# Side-chain swaps in an antibody Fv against a FeoA family protein

The target is a FeoA family protein from Alphaproteobacteria.

Target sequence: MTARICLGDTPCGFCGTIAAITVDGAHNGIPPAEIERRLLELGFVEGARVEVLHEGPVGKDPIAVRVDNATIALRRREAMSILVV

Starting Fv, numbered sequentially along each of VH and VL: VH: QVQLVQSGAEVKKPGASVKVSCKASGYYFDYYAISWVRQAPGQGIEWMGWINPEDGDTNYAQKVQGRVTMTTDRSTSTAYMDLRSLRSDDTAVYYCARSTIAEVAVGPRILITDVWGQGTTVTVSS VL: DVVMTQSPLSLPVTLGQPASISCRSSQSLDKGGGNLVLNWFQQRPGQSPRRLIYKISKRSSGVPDRFSGSGSGTDFTLKISRVEAEDVGFYYCMQTLQSPHTFGGGTKVEIK

The predicted pose of the binder on its target:
Amino acid sequence: MTARICLGDTPCGFCGTIAAITVDGAHNGIPPAEIERRLLELGFVEGARVEVLHEGPVGKDPIAVRVDNATIALRRREAMSILVV
Amino acid sequence: QVQLVQSGAEVKKPGASVKVSCKASGYYFDYYAISWVRQAPGQGIEWMGWINPEDGDTNYAQKVQGRVTMTTDRSTSTAYMDLRSLRSDDTAVYYCARSTIAEVAVGPRILITDVWGQGTTVTVSS
Amino acid sequence: DVVMTQSPLSLPVTLGQPASISCRSSQSLDKGGGNLVLNWFQQRPGQSPRRLIYKISKRSSGVPDRFSGSGSGTDFTLKISRVEAEDVGFYYCMQTLQSPHTFGGGTKVEIK
């Protein structure tokens, strides 16, 4: 019983697995295909392990996320497109 | 279809300036950096710098620091590289390239370059 | 500066035979950027470069599976399992771990 949640809603210390990249059409003028391409190139693919290592002081943003042997800084709004279990 | 189309060839005298344009199409211009590199005749590829259209941030190679200005016009999806005080060893083909910006938690931004423009030949001769 | 040293500089190859190109960095690339920092580009005669491999080993869209990349630390390799006539040209590795971004000196692949 593992609910899918958005990585952008996870707390510091979260560890999980990417279940899907889900980009809807309401992304401030940025086409979904562009967002998906960027996330895939950074290593955010289905089945990848992710860990939220740190969060920023203002609004708990950005988050530092370990994925594919790199530690990427993401804004939580960017991470909303990443579903995890 | 992602495309970067650069301005035409230029012939300049030493001491002049050149401004190369790079018109982007087929993607959301602000979401990617534009990198600039050059390739002197018969030589390898030398990185010159990059600009992020979203926030105007730039990073210039030390070799051209002080002589180069990179800018963008977000309304026309066009990047510009202005190189001043030209010397004969600035003769090269200049390329713009689209780069995905990876923000890393520790260290400088990482760029992943994928699409290149067709190149602009700049010849600096007396 | 991170110096990228490619070998060989010239690589004459018989059609259908394998080719291997080495790229060595003056510093380890195993830092916070992980595999993101090492890429390979192909420049065919008279053309602009195109990306072949990114993230050390990931083929770009449209790149044939005869191209593969591998390596870690300071040692990286691009392989072509069976060279075809269209593979003639220059091949460059590039690091983006730190500024200035640097390319290897290039390897010219040609058919003998």

Every structure and outcome here is a computed prediction, with no laboratory measurement behind it.

## Step 1: VH P53I

VH P53, in CDR-H2, makes no consistent contact with the target. Swapping it for isoleucine is predicted to boost binding, and the variant becomes the working design.

The isoleucine makes no consistent contact either, but VH Y28 gains packing and a backbone hydrogen bond with target E34, and VH Y32 now rests against target R37. The benefit may be indirect, through the way CDR-H1 settles.

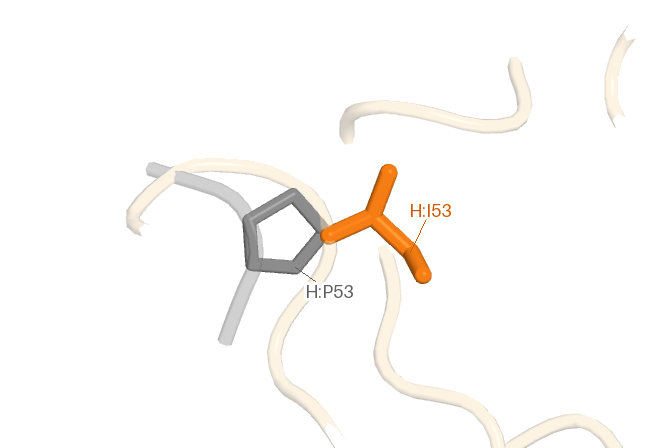
VH P53I, with the old side chain gray and the new one orange; target residues, blue in close-ups, are too distant to appear here. Here and below, any dashes link polar atoms that lie close in one sampled model; the text goes by what most predictions agree on, which may be fewer bonds.

## Step 2: VH Y32K with VL G34M/K55Y

VH Y32, in CDR-H1, packs against and hydrogen-bonds to target E34 and R37. VL G34, in CDR-L1, grazes target N69 and A70. VL K55, in CDR-L2, forms a salt bridge with target D68 and hydrogen-bonds to the target L42 backbone.

Predicted binding is greatly reduced, and the swaps are dropped. No reliable complex emerges. Losing the polar contacts of the tyrosine and lysine is a plausible cause, but the effects cannot be separated.

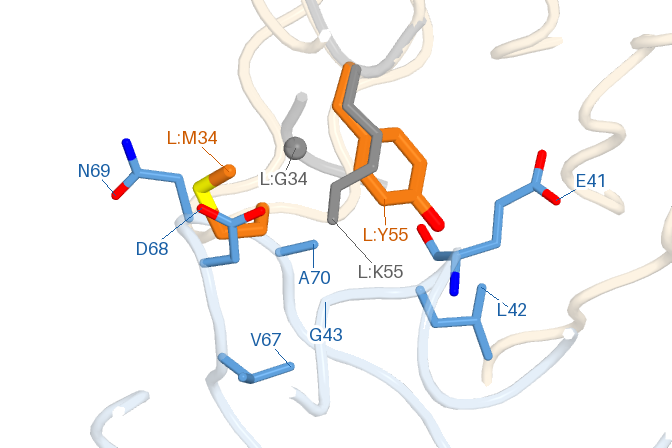
VL K55Y and G34M, overlaid on the earlier pose near target L42, D68, N69 and A70.

## Step 3: VH Y28H with VL Y54P

VH Y28, in CDR-H1, lies against target loop residues G29, I30 and P31 and helix residue E34. Framework residue VL Y54 touches target E41.

The pair is predicted to be very damaging and is discarded. The Fv cannot be placed with confidence. Histidine offers less packing surface and proline may distort the framework, so either could be responsible.

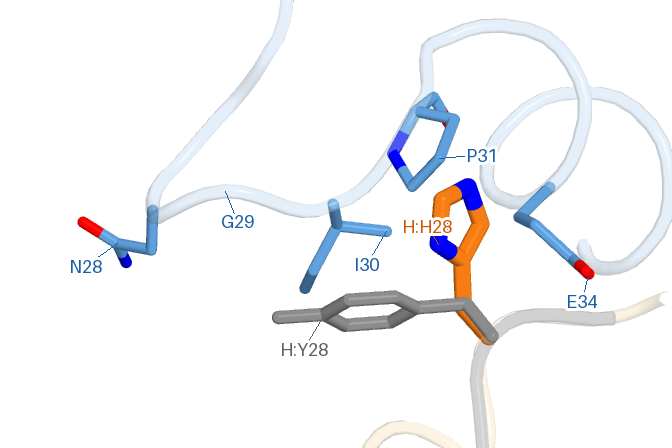
VH Y28H, overlaid on the earlier pose beside target G29, I30, P31 and E34.

## Step 4: VL G32D

VL G32, in CDR-L1, only brushes target T71. Aspartate here is predicted to diminish binding, so glycine stays.

The aspartate forms a salt bridge with target R66, packs against target A70 and T71, and hydrogen-bonds to the latter. These gains do not explain the result. Perhaps stripping water from the charge, or losing glycine's flexibility, costs more than they repay.

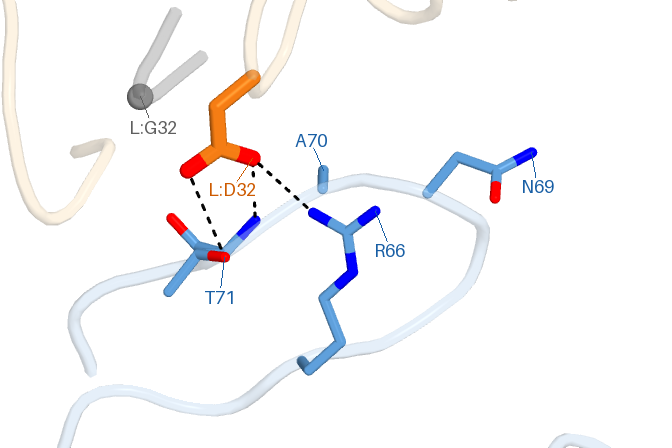
VL G32D beside target R66, N69, A70 and T71.

## Step 5: VL L36V/K58D

VL L36, in CDR-L1, rests on target A70, while VL K58, in CDR-L2, forms a salt bridge with target D68. Together the swaps are predicted to be very harmful, and neither is kept.

The bound arrangement is uncertain. Reversing the charge probably turns attraction to target D68 into repulsion, and the shorter valine may also lose packing.

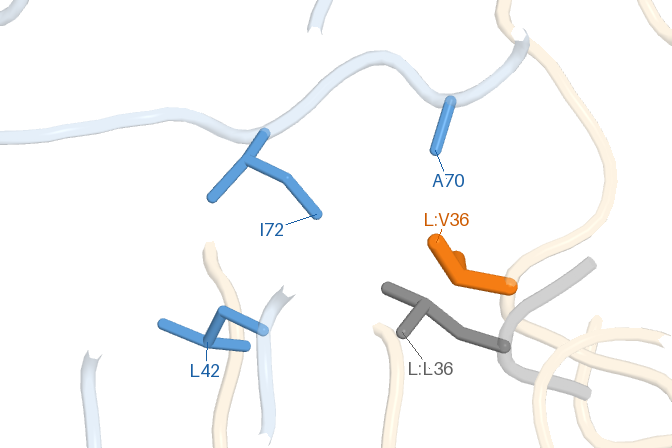
VL L36V with target L42, A70 and I72.

## Step 6: VH I101V/A105L

Both residues are in CDR-H3. VH I101 makes a backbone hydrogen bond to target R38, and VH A105 touches target T71 and pairs with it backbone to backbone.

Predicted binding is sharply reduced, so the working design stands. There is no trustworthy pose to inspect. Leucine might crowd the target strand, although the valine could also contribute.

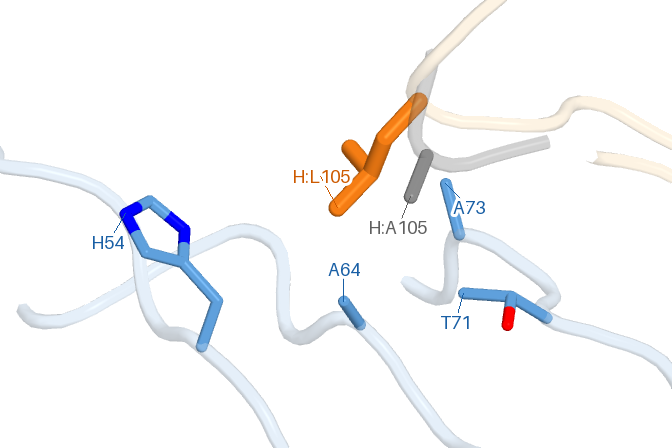
VH A105L with target H54, A64, T71 and A73.

## Step 7: VH N52D/I112L

VH N52, in CDR-H2, has no stable target contact, and VH I112, in CDR-H3, only skims target E41 and L42. The combination is predicted to be advantageous, and both swaps join the working design.

The leucine now packs against target E41, while the aspartate still lacks a steady partner. Leucine's different branching may fit the helix better, but neither swap is tested alone.

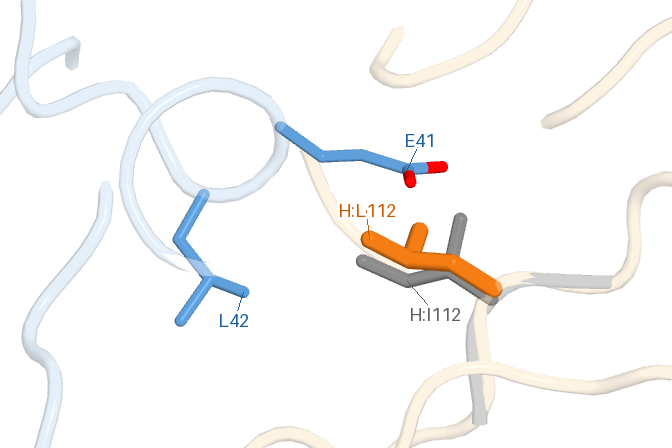
VH I112L beside target E41 and L42.

## Step 8: VH Y32S

VH Y32, which packs and hydrogen-bonds with target E34 and R37, now changes alone. Serine is predicted to diminish binding greatly and is rejected.

It holds no lasting target contact, and VH Y28 loses its backbone hydrogen bond to target E34, though VH Y31 gains a hydrogen bond to target R38. A hydroxyl apparently needs the ring's reach and surface to be useful here.

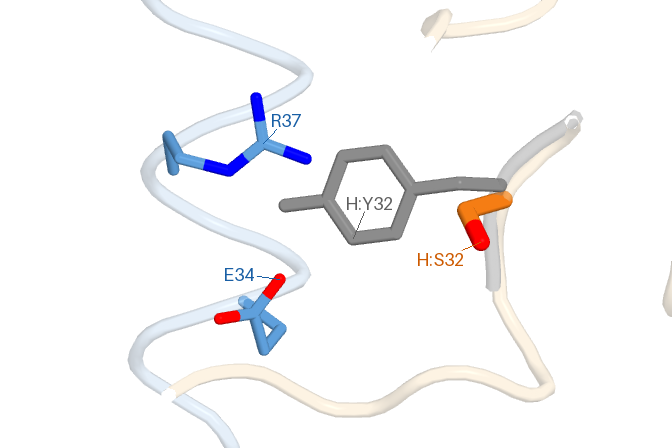
VH Y32S with target E34 and R37.

## Step 9: VH A105P

VH A105 lies against target T71, and their backbones share a hydrogen bond. With proline, predicted binding is improved, and the swap is carried forward.

Proline, which has no backbone NH, loses that bond but packs against both target A64 and T71. Meanwhile VL G33 gains a backbone pairing with target T71. The compact ring probably fits the strand surface and steadies CDR-H3.

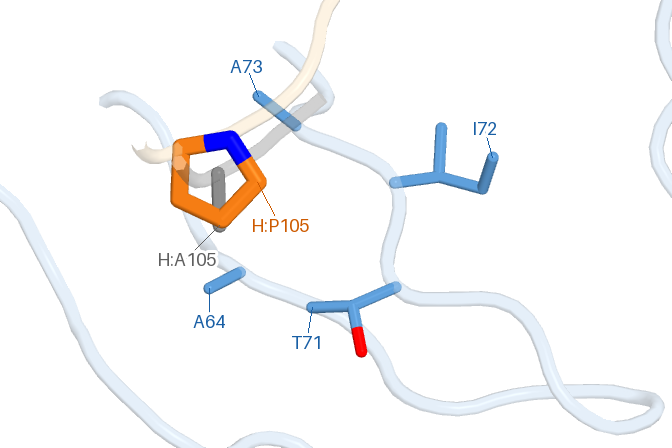
VH A105P with target A64, T71, I72 and A73.

## Step 10: VH L112M

VH L112 sits against target E41. Methionine is predicted to be tolerated, with essentially no change, and the working design keeps leucine.

Methionine makes the same contact. VL K55 gains a hydrogen bond to the target D68 backbone, while VH T100 loses one to target E41. Either nonpolar side chain seems able to fill this space.

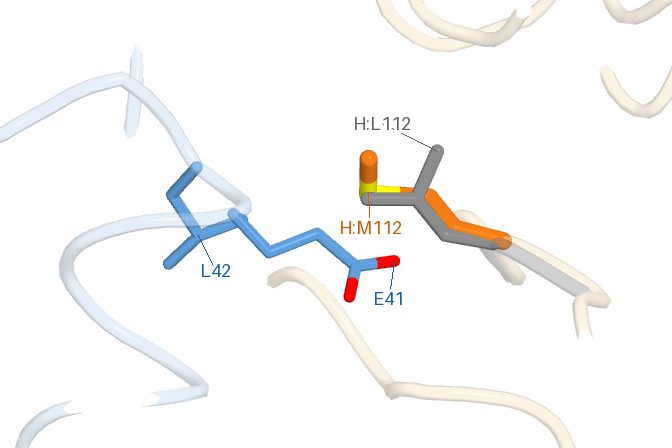
VH L112M beside target E41 and L42.

## Step 11: VH A102W

VH A102, in CDR-H3, lightly touches target R38 and L42. Tryptophan is predicted to be harmful and is not adopted.

The large ring packs against target R38, L42 and I72, and some contacts appear elsewhere. However, VH Y28 loses its packing with target I30 and its backbone bond to target E34, and VH Y31 no longer packs against that glutamate. The extra bulk may shift CDR-H1 out of position.

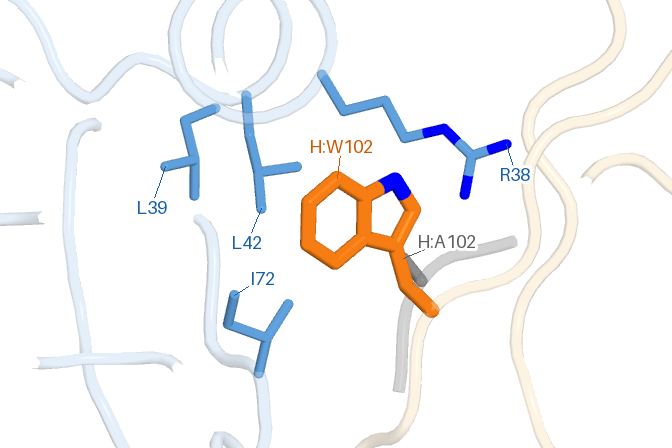
VH A102W among target R38, L39, L42 and I72.

## Step 12: VH I101W with VL G33W

Both residues make backbone hydrogen bonds, VH I101 to target R38 and VL G33, in CDR-L1, to target T71. The swaps are predicted to be severely damaging and are dropped.

No dependable binding mode is found. Either tryptophan could obstruct the close approach that such bonds require.

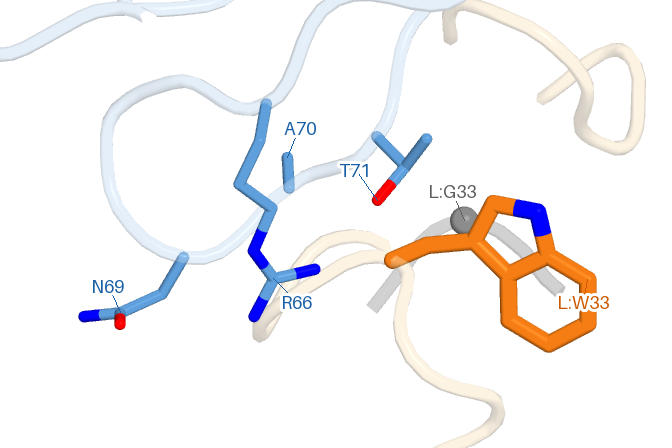
VL G33W, overlaid on the earlier pose near target R66, N69, A70 and T71.

## Step 13: VH Y28N

VH Y28 covers target G29, I30, P31 and E34. With asparagine, predicted binding is greatly reduced, so tyrosine remains.

Asparagine merely grazes target N28, G29 and I30. VH Y31 gains hydrogen bonds but loses packing against target E34, I35 and R38. The ring at VH 28 likely both covers the target loop and helps seat its neighbor.

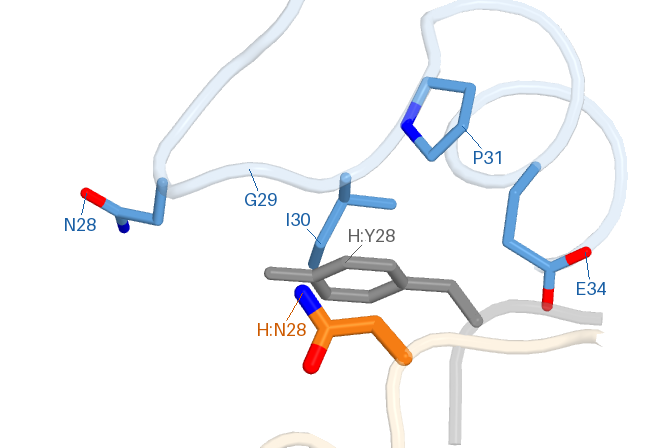
VH Y28N with target N28, G29, I30, P31 and E34.

## Step 14: VH Y31L

VH Y31, in CDR-H1, nestles among target I30, E34, I35 and R38. Leucine is predicted to be very harmful and is set aside.

It keeps contact with target I30 and E34 but loses I35 and R38. Hydrophobicity alone seems insufficient, and the site probably needs a long, flat ring.

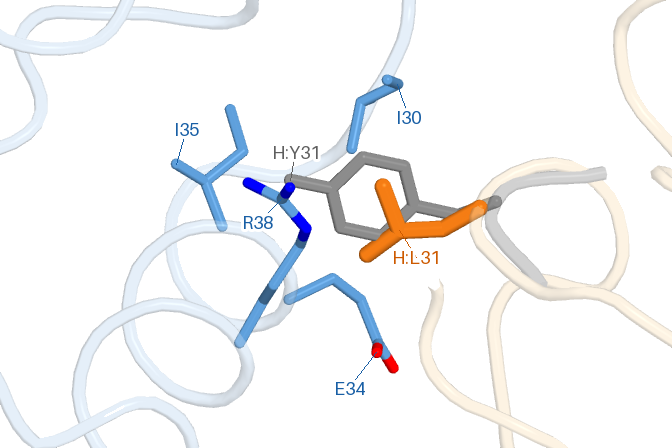
VH Y31L with target I30, E34, I35 and R38.

## Step 15: VH Y31A/V104T with VL Y54L

VH Y31 spans that same patch, VH V104 in CDR-H3 skims target T71 and A73, and VL Y54 leans on target E41. The swaps are predicted to diminish binding steeply, and none is kept.

Alanine reaches only target I30, threonine stays peripheral, and leucine scarcely meets target E41. Hydrogen bonds from VH T100 to target E41 and from VL K55 to the target L42 backbone also vanish. Lost aromatic packing is a likely cause, though each swap's share is unknown.

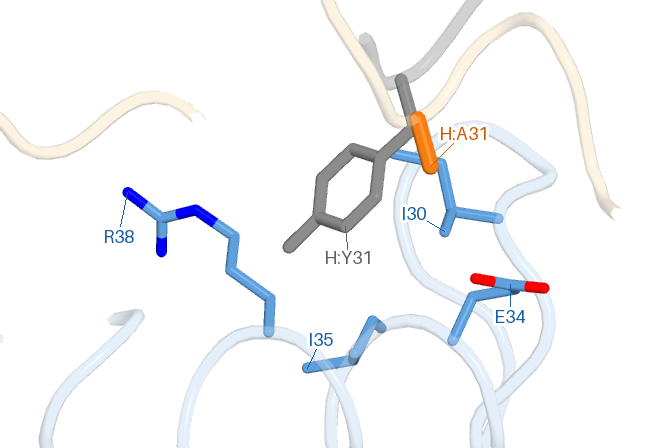
VH Y31A with target I30, E34, I35 and R38.

## Step 16: VH Y31V with VL L36V

VH Y31 bridges target I30 and the helix, while VL L36 at this stage touches target A70 and I72. Predicted binding is much reduced, leaving the working design as it is.

VH V31 makes only a backbone hydrogen bond to target R38, and VL V36 has no consistent contact. Despite gains elsewhere, VH Y28 loses its hold on target P31 and E34. Both valines may be too short.

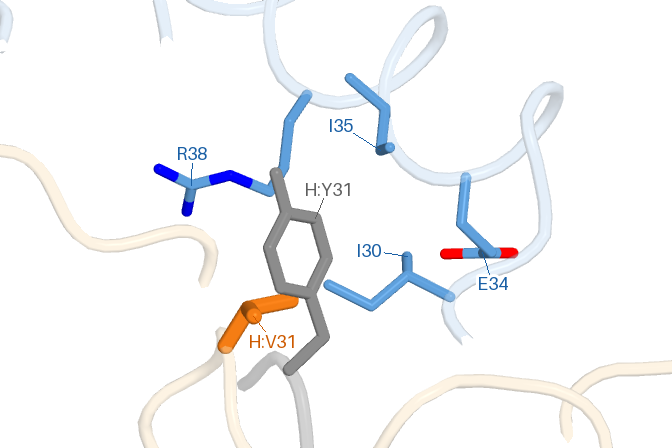
VH Y31V with target I30, E34, I35 and R38.

## Step 17: VH Y28D

VH Y28 stretches from the target's G29–P31 loop to its E34. Aspartate is predicted to be highly damaging and is discarded.

The model gives no convincing complex. As with asparagine, the ring's surface is gone, and the negative charge may additionally repel target E34.

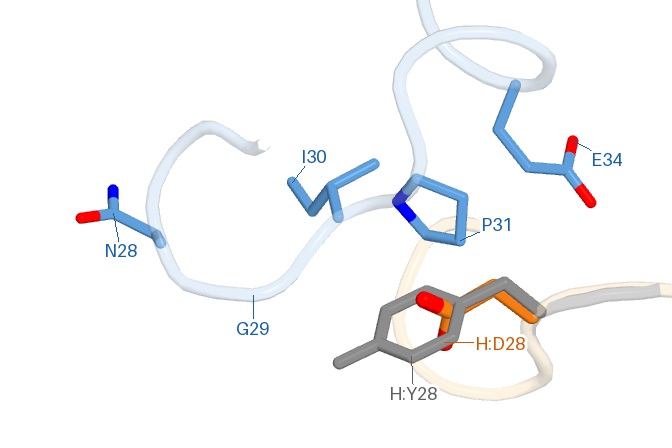
VH Y28D, overlaid on the earlier pose beside target G29, I30, P31 and E34.

## Step 18: VH Y27M/E103Q/D114S

VH Y27, in CDR-H1, brushes target E34. In CDR-H3, VH E103 packs against target A73 and pairs with its backbone, while VH D114 forms a salt bridge with target R37 but lies near the like-charged target E41. The set is predicted to be helpful and enters the working design.

Methionine remains marginal, glutamine keeps the backbone pairing without the packing, and serine has no steady contact. VH T100 gains packing against target E41. Relieving repulsion near that glutamate may outweigh the lost salt bridge, but no swap can be credited alone.

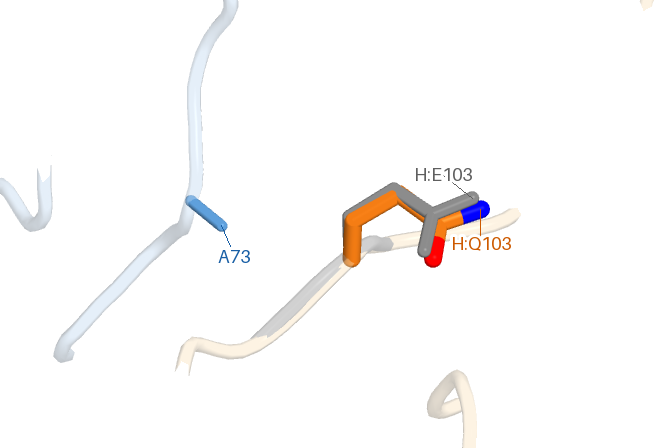
VH E103Q beside target A73.

## The resulting design

The best design overall comes from step 18. It carries VH Y27M/N52D/P53I/E103Q/A105P/I112L/D114S with VL unchanged, and its predicted binding is greatly improved over the start.

Its sequence: VH: QVQLVQSGAEVKKPGASVKVSCKASGMYFDYYAISWVRQAPGQGIEWMGWIDIEDGDTNYAQKVQGRVTMTTDRSTSTAYMDLRSLRSDDTAVYYCARSTIAQVPVGPRILLTSVWGQGTTVTVSS VL: DVVMTQSPLSLPVTLGQPASISCRSSQSLDKGGGNLVLNWFQQRPGQSPRRLIYKISKRSSGVPDRFSGSGSGTDFTLKISRVEAEDVGFYYCMQTLQSPHTFGGGTKVEIK

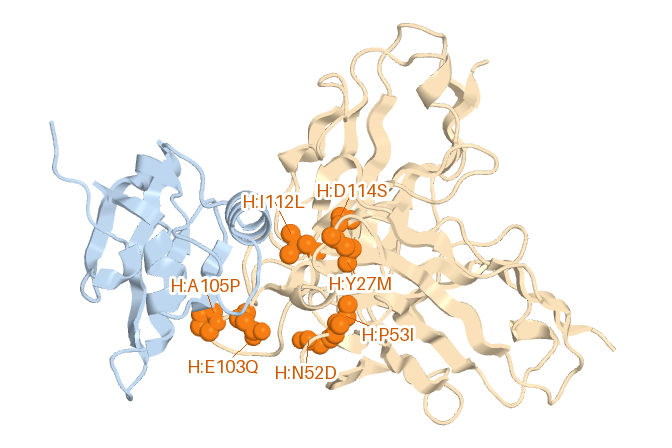
The whole complex, with the target pale blue, the binder pale orange and the side chains that differ from the start as orange spheres.

## What this target wants from a binder

The predictions favor tyrosines at VH 28, 31 and 32, covering the target's G29–P31 loop and E34–R38 helix surface. Smaller replacements at each position, even alone, greatly reduce predicted binding.

Along the target's T71–A73 strand, they favor backbone pairing through VH 103 and VL G33, with a compact proline at VH 105. Around target E41, the preferred arrangement has leucine or methionine at VH 112, a hydrogen bond from VH T100, the ring of VL Y54 and the positive charge of VL R51. A neutral VH 114 may help too. VL K55 and K58 complement target D68, and VL L36 covers target A70. Support for these VL residues comes only from modelled contacts or combined swaps.

The predictions argue against shrinking the CDR-H1 contact rings, placing acidic side chains near the target's acidic residues, putting tryptophan at VH 102, and replacing the CDR-L1 glycines with bulky or charged residues. Extra contacts alone do not ensure better predicted binding, and the favored swaps are modest ones that leave the aromatic anchors seated.